Engineer: The target is a DUF4286 family protein from Gammaproteobacteria: MQTYTFIVLTNPSEGSEEEYNRWYEEQHIPDLLKVPGVIGAQRFRMAHDPMQANPLWRYLVIYELQTEDPKEVMDEVLRRVGGETMPMSEALDPHLFAVVYEPVSVGGGAP

The starting antibody Fv, numbered sequentially along each chain, is: VH: QVQLQQSGPGLVKPSGTLSLTCAVSGASITGGGYWSWVRQSPGRGLEWIGGISYSGGTFYSPSLKSRVTMSVDQPKNQFSLHLTSVTAADTAVYYCARDGQKPNYWGQGTLVTVSS VL: DIQLTQSPSSLSVSVGDRVTITCRASQALYYPIAWYQQKPGKAPKLLLYAASKLQSGVPSRFSGSGSGTDFTLTISSLQPEDFATYYCQHIGLYVFFGGGTKVEIK

A model of the two together, with the target as the first chain:
Amino acid sequence: MQTYTFIVLTNPSEGSEEEYNRWYEEQHIPDLLKVPGVIGAQRFRMAHDPMQANPLWRYLVIYELQTEDPKEVMDEVLRRVGGETMPMSEALDPHLFAVVYEPVSVGGGAP
Amino acid sequence: QVQLQQSGPGLVKPSGTLSLTCAVSGASITGGGYWSWVRQSPGRGLEWIGGISYSGGTFYSPSLKSRVTMSVDQPKNQFSLHLTSVTAADTAVYYCARDGQKPNYWGQGTLVTVSS
Amino acid sequence: DIQLTQSPSSLSVSVGDRVTITCRASQALYYPIAWYQQKPGKAPKLLLYAASKLQSGVPSRFSGSGSGTDFTLTISSLQPEDFATYYCQHIGLYVFFGGGTKVEIK
Repeated sequence: MQTYTFIVLTNPSEGSEEEYNRWYEEQHIPDLLKVPGVIGAQRFRMAHDPMQANPLWRYLVIYELQTEDPKEVMDEVLRRVGGETMPMSEALDPHLFAVVYEPVSVGGGAP
Repeated sequence: QVQLQQSGPGLVKPSGTLSLTCAVSGASITGGGYWSWVRQSPGRGLEWIGGISYSGGTFYSPSLKSRVTMSVDQPKNQFSLHLTSVTAADTAVYYCARDGQKPNYWGQGTLVTVSS
Repeated sequence: DIQLTQSPSSLSVSVGDRVTITCRASQALYYPIAWYQQKPGKAPKLLLYAASKLQSGVPSRFSGSGSGTDFTLTISSLQPEDFATYYCQHIGLYVFFGGGTKVEIK
């Protein structure tokens, strides 16, 4: 079993920030955590952008994955998305970024 | 009522620059959404060119990125497309739009012909 | 990099027919697709978003379904004003359109 980080950058749709945050907290995060291999989630809002490097997204979710194959976890997520077990919201702007990262060792130590 | 009104020349010389402007009324460009340009030709159908977000960030189609720039003129509530080094393959109807799935608005379209 | 394949590329149908158009994505989509209608000389018009939700002012004879890679637009009883070309669209980091389905009078 290995640990991976799944990063999602999103915005609420125009005028829908309250509904977006409610859907994310009450519906979407719980649905993601039901997928085998998804073991943690933390949401963040942009607090400061000193270089204006990310002008497109105000929100971040970091999911912790524990799996032998992150592709299998992501295939299951994508299979559920939009269905009854993982309903999507019009309050979520569809222009998003989603990527899985693997840990990189520094100095040869194992996590 | 939100309206998108396009302007710009309908004829551009090969190797020149295609420049179009979209004037927005009934909404503020910086109030939200993604403002984009889409083109359509008989051979390629609908092709997204790129967009600019309410925060000023730009996303361009990878196939056009080296030739495209977009900008916002906030005082005039307008956004613009510049496509450089045009060829006959860039002949198309160009649309400005507020893309995304809601709300969704489109300009009327501008035929731009690239010809000597 | 996502490709959207629409089927069929064209249909020849009569008023009152039930019309079904499919859109297949090259990989499962994190956000469900949209459907557009376009008539000659006019800009595309949004019909459905999030695979199945009707845009305001769109008649209820239009419906959508699907998830993952396979999506369907259905017109339950075709009307004269429904002869048009239909496109599916995906929005993610970039925007992709299907190749279109032309619905013509028989």

Analyst: Every structure and binding outcome here is computed, and none comes from measurement.

Engineer: Does heavy G to L at position 57, with light I to V at position 91, make the binder stick better?

Analyst: No, predicted binding worsens. In the parent, heavy G57 grazes target P55 and L56, while light I91 rests against target P94 and H95. The variant has no reliable pose, so neither swap can be singled out.

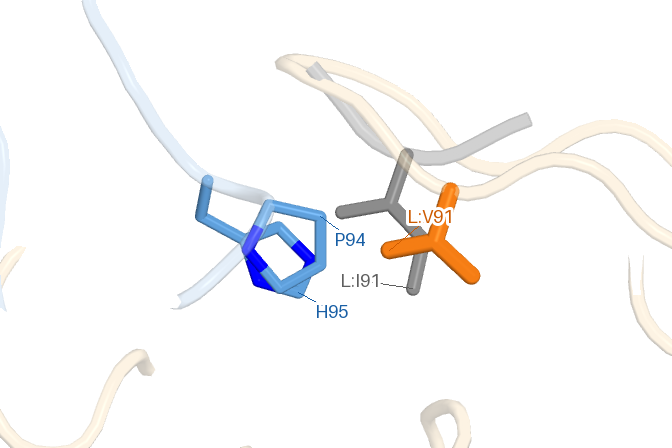
Light I to V at position 91 beside target P94 and H95, with the old side chain gray, the new orange and the target blue. Dashes in these pictures mark polar contacts in a single prediction; the text counts only contacts that most of the models share.

Engineer: Is heavy D to H at position 99, with light Y to S at position 30, a gain, a loss or neutral?

Analyst: A predicted loss. Heavy D99 hydrogen-bonds to target H95. Light Y30 bonds to target H28 and covers a hydrophobic patch including L78, V81, M88 and L96. The variant's placement is uncertain, leaving the cause open.

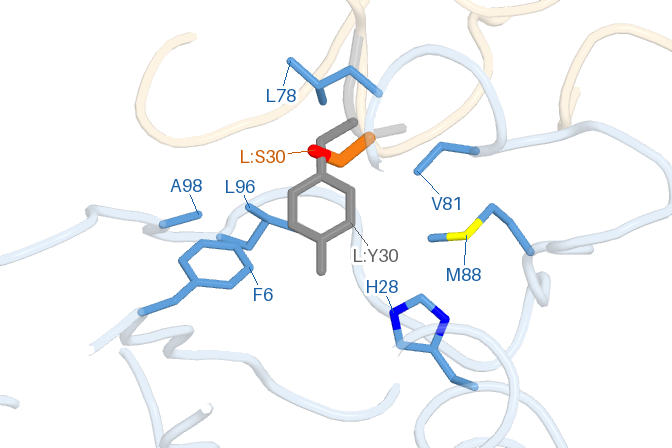
Light Y to S at position 30, overlaid on the parent's pose, near target H28, L78, M88 and L96.

Engineer: Does heavy R to K at position 98, with light P to R at position 32, reduce affinity?

Analyst: Yes, predicted affinity falls. Heavy R98 forms a salt bridge with target E14, and light P32 lies against target M88. No dependable pose emerges, but lysine's shorter reach or a charge beside methionine could hurt.

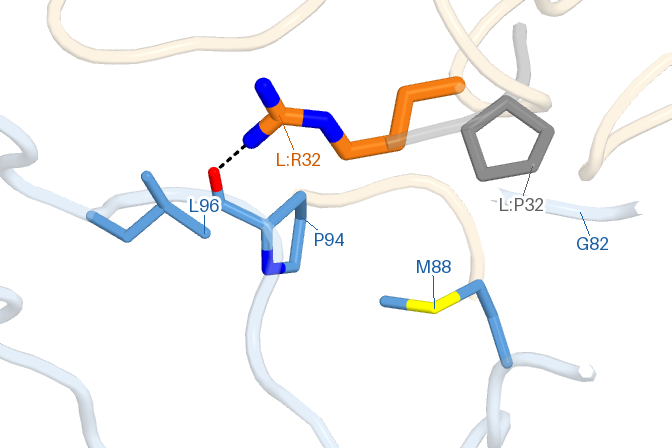
Light P to R at position 32, near target M88, P94 and L96.

Engineer: Does binding improve with heavy Q to N at position 101, light Y to S at position 30 and light I to V at position 91?

Analyst: Yes, predicted binding improves greatly, and this becomes the parent. Heavy Q101 only brushes target P94, whereas N101 also brushes E90 and L92. Light S30 keeps just target L96 from tyrosine's patch, and light V91 retains target P94 and H95. Light G92 gains a backbone hydrogen bond with target L96, and light L93 reaches target F97.

Smaller side chains may let the loops settle closer. Both light swaps also appear in losing variants, so their partners seem to matter.

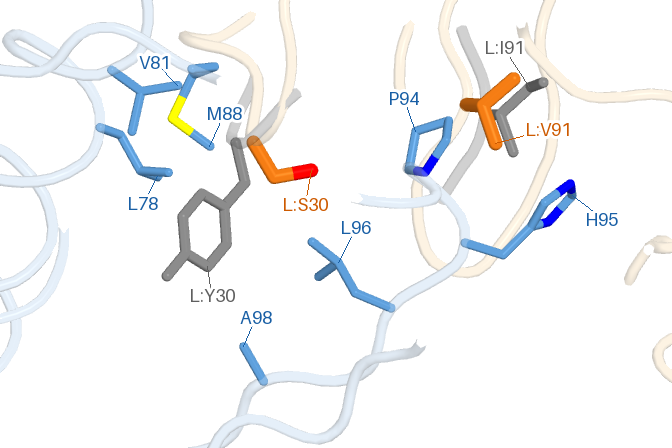
Light Y to S at position 30 and I to V at position 91, near target M88, P94, H95 and L96.

Engineer: How would you label heavy Y to R at position 34, with light V to L at position 95?

Analyst: A large predicted loss, without a settled pose. Heavy Y34 hydrogen-bonds to target N11 and contacts D93 and H95, while light V95 skims that histidine. Arginine may be a poor substitute for the ring.

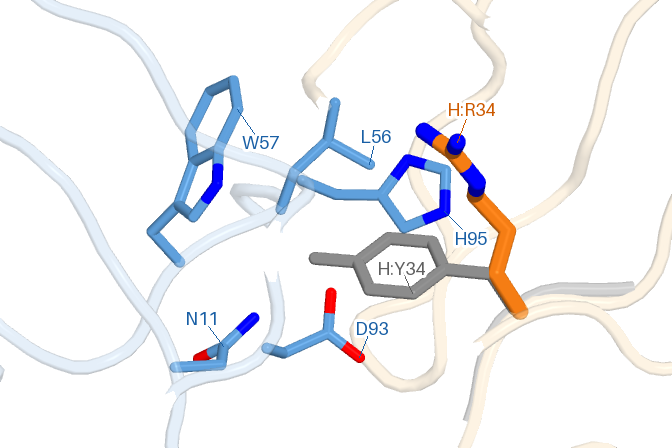
Heavy Y to R at position 34, overlaid on the parent's pose, near target N11, D93 and H95.

Engineer: Does heavy N to V at position 101, with light L to T at position 29, weaken binding?

Analyst: Yes, modelled affinity drops sharply, and no clear pose remains. Heavy N101 only grazes target E90, L92 and P94, as light L29 does target L78 and V81. Such faint contacts don't explain the drop.

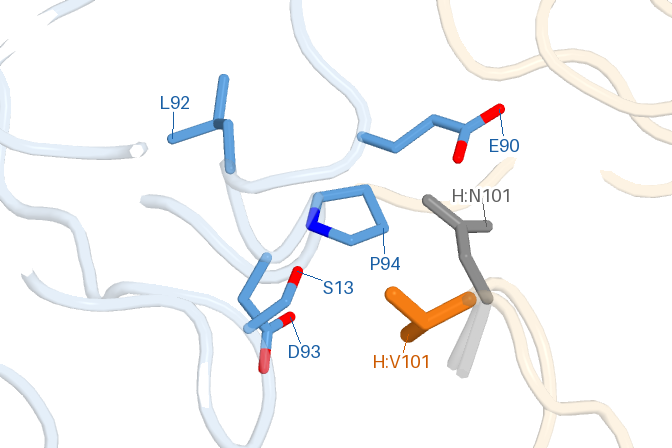
Heavy N to V at position 101, near target E90, L92 and P94.

Engineer: Do heavy S to Y at position 53, heavy S to T at position 55 and light L to F at position 93 help?

Analyst: No, predicted binding is far worse. Heavy S53 brushes target L56, heavy S55 bonds to target P55's backbone, and light L93 sits against target W57 and F97. Every swap adds bulk, suggesting crowding, though the variant cannot be placed reliably.

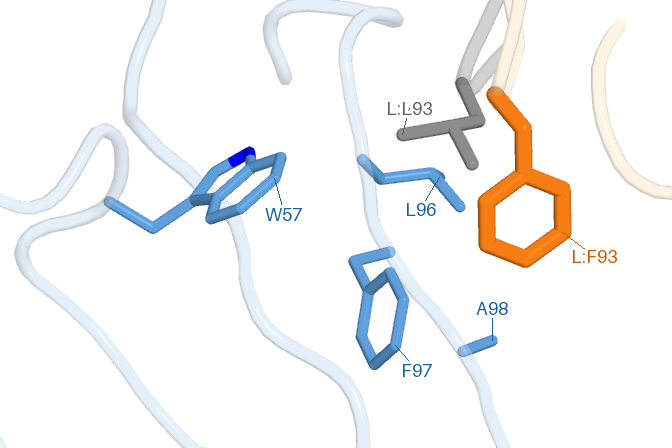
Light L to F at position 93, overlaid on the parent's pose, near target W57 and F97.

Engineer: Gain, loss or neutral for heavy S to D at position 55, with light G to V at position 92?

Analyst: A large computed loss, with an uncertain pose. Both original residues hydrogen-bond to target backbone, heavy S55 at P55 and light G92 at L96. Aspartate lacks serine's hydroxyl donor, and valine may resist a backbone shape that glycine allows.

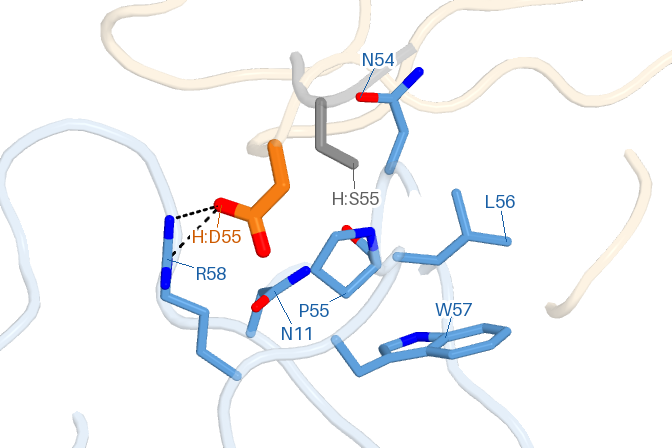
Heavy S to D at position 55, near target N54, P55 and L56.

Engineer: Does affinity fall with heavy S to L at position 53 and heavy S to Y at position 55?

Analyst: Yes, predicted affinity falls steeply. The parent's serines sit by target P55 and L56, and the variant finds no convincing pose. That target loop may leave little room for large side chains.

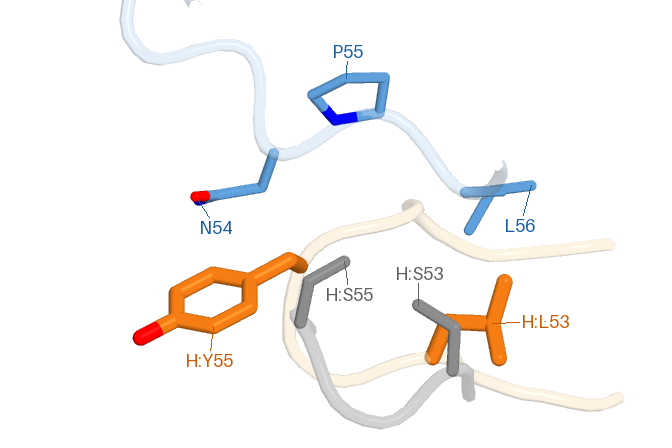
Heavy S to L at position 53 and S to Y at position 55, overlaid on the parent's pose, near target N54, P55 and L56.

Engineer: Does light Y to L at position 31, with light Y to R at position 49, tighten binding?

Analyst: No, expected binding is much weaker, with no trustworthy pose. Light Y31 nestles against target M88, L92 and P94 and bonds to S89's backbone. Light Y49 contacts and hydrogen-bonds to target E90. Pairing a ring with a hydroxyl probably matters at one or both sites.

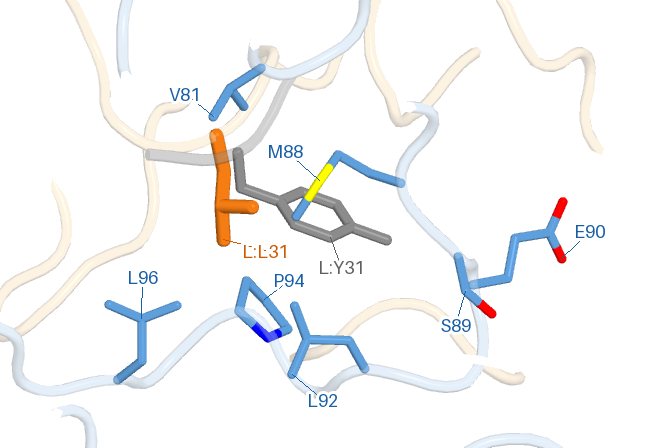
Light Y to L at position 31, near target M88, S89, L92 and P94.

Engineer: What label fits heavy T to A at position 58, with light I to P at position 33?

Analyst: A predicted gain, and both swaps carry forward. Heavy position 58 grazes target L56 before and after, while light position 33 has no consistent contact either way. The contacts don't explain the gain, though proline might stiffen its loop.

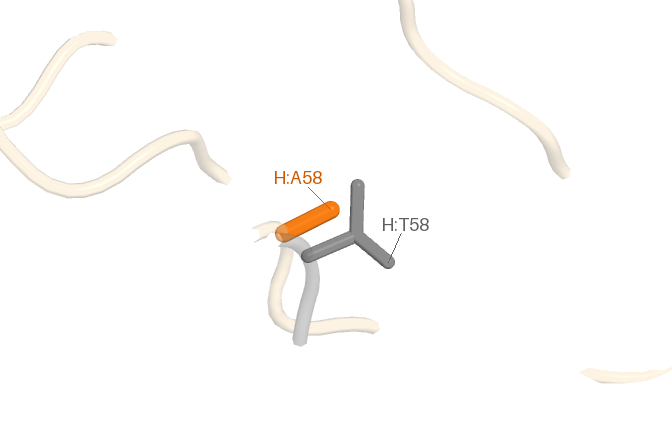
Heavy T to A at position 58, with no target residue close enough to draw.

Engineer: Does heavy S to Y at position 53, with heavy N to D at position 104, lower affinity?

Analyst: Yes, computed affinity is far lower, and the pose is unresolved. Heavy S53 skims target P55 and L56, while heavy N104 makes no lasting contact. Bulk at heavy 53 is again suspect, though never tested alone.

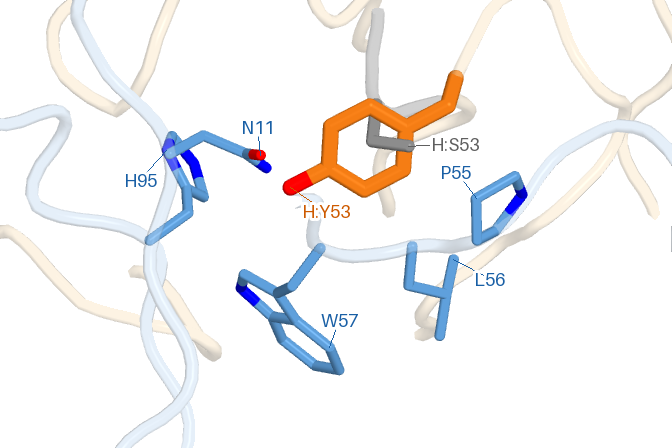
Heavy S to Y at position 53, overlaid on the parent's pose, near target P55, L56 and W57.

Engineer: Is binding stronger with heavy Y to F at position 34 and heavy F to D at position 59?

Analyst: Yes, predicted binding improves, making this the parent. Lacking the hydroxyl, heavy F34 gives up target N11 and D93, keeps H95 and adds L56. Heavy D59 keeps target L56 but loses W57.

Heavy S53 and S55 gain hydrogen bonds to the backbone of target L56 and N54 respectively, and heavy Y54 reaches target W57. A closer fit along this loop may outweigh heavy R98's lost salt bridge with target E14.

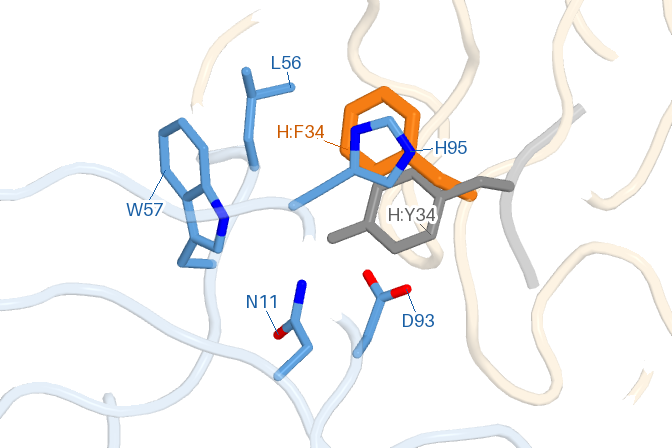
Heavy Y to F at position 34, near target N11, L56, D93 and H95.

Engineer: Is heavy Y to N at position 54, with light A to T at position 28, a gain, a loss or neutral?

Analyst: A large predicted loss. Heavy Y54 spans target N11, L56, W57 and R58, and asparagine holds none of them. Light T28 keeps alanine's contact with target L78, so the missing ring is the likelier cause. Heavy S55 also loses target N54, and heavy R98 switches from target D93 to E14.

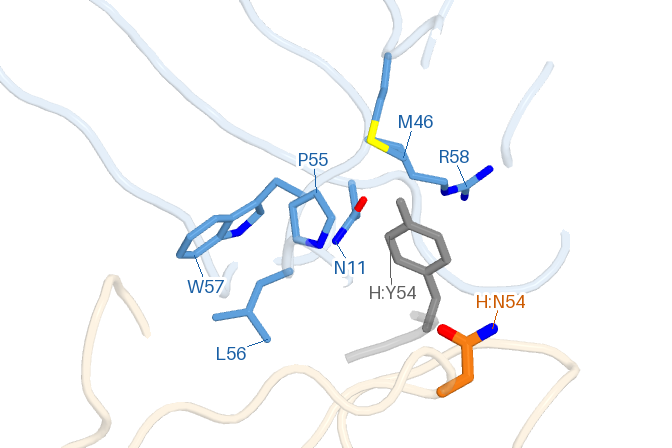
Heavy Y to N at position 54, near target N11, L56, W57 and R58.

Engineer: Does heavy A to D at position 58, with light L to V at position 93, cost affinity?

Analyst: Yes, modelled affinity drops greatly. Heavy position 58 still grazes target L56. Light V93 touches target L96 but loses leucine's backbone bond there and its packing with W57 and F97, perhaps because valine is too short. Heavy Y54 loses target W57, light S30 loses target L96, and heavy R98 again trades target D93 for E14.

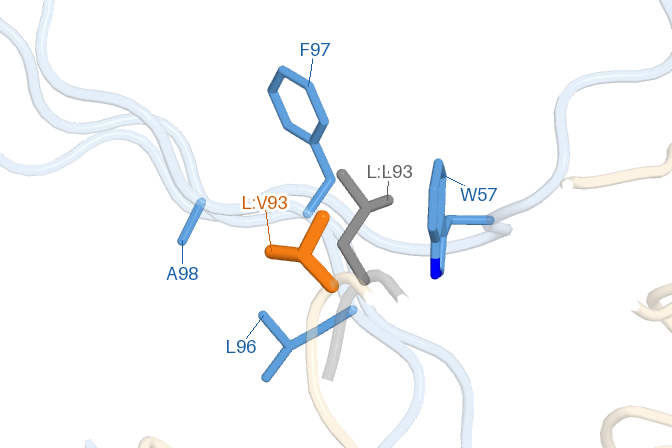
Light L to V at position 93, near target W57, L96 and F97.

Engineer: Does heavy G to K at position 33, with heavy R to L at position 98, make the binder stick better?

Analyst: No, predicted binding is far worse. Heavy G33 skims target P12, E14 and D93, and lysine settles against E14. Heavy L98, however, cannot keep arginine's salt bridge to target D93, a plausible cost. Heavy S53 also lets go of target L56, and heavy Y54 of target N11.

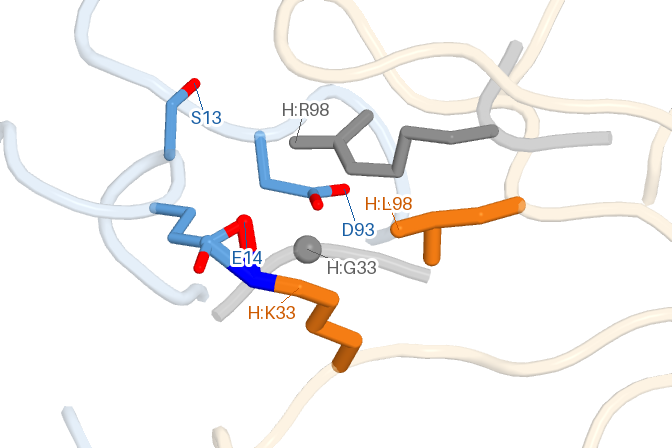
Heavy G to K at position 33 and R to L at position 98, near target S13, E14 and D93.

Engineer: Which design is best overall?

Analyst: The one carrying heavy F34, A58, D59 and N101 with light S30, P33 and V91. Its modelled interface is confident, and its predicted binding far exceeds the start's: VH: QVQLQQSGPGLVKPSGTLSLTCAVSGASITGGGFWSWVRQSPGRGLEWIGGISYSGGADYSPSLKSRVTMSVDQPKNQFSLHLTSVTAADTAVYYCARDGNKPNYWGQGTLVTVSS VL: DIQLTQSPSSLSVSVGDRVTITCRASQALSYPPAWYQQKPGKAPKLLLYAASKLQSGVPSRFSGSGSGTDFTLTISSLQPEDFATYYCQHVGLYVFFGGGTKVEIK

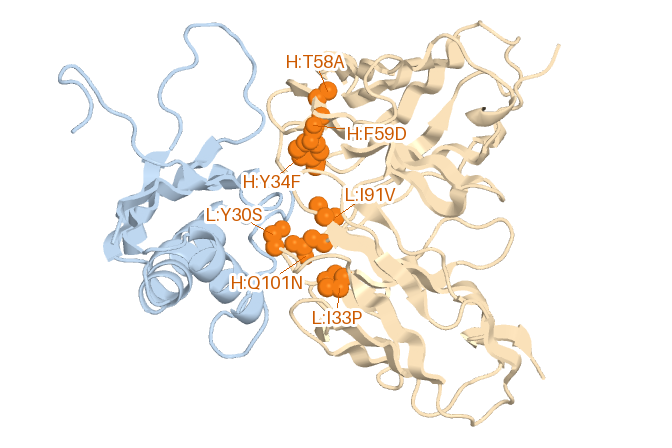
The final complex, with the target pale blue, the binder pale orange and side chains differing from the start as orange spheres.

Engineer: What does this target want from a binder?

Analyst: The predictions favor rings at heavy 34 and 54 against target H95, L56 and W57, and leucine at light 93 reaching target W57 and F97. They favor small residues that bond to target backbone: heavy S53, S55 and N101, and light G92. Along target M88 to P94, they keep tyrosines at light 31 and 49, with positive heavy R98 and K102 meeting target D93 and E90.

Avoid bulk at heavy 53 and 55 or light 92, losing those rings, resizing light L93, or removing heavy R98's charge. Because the swaps all come in combinations, each single-position preference remains an inference.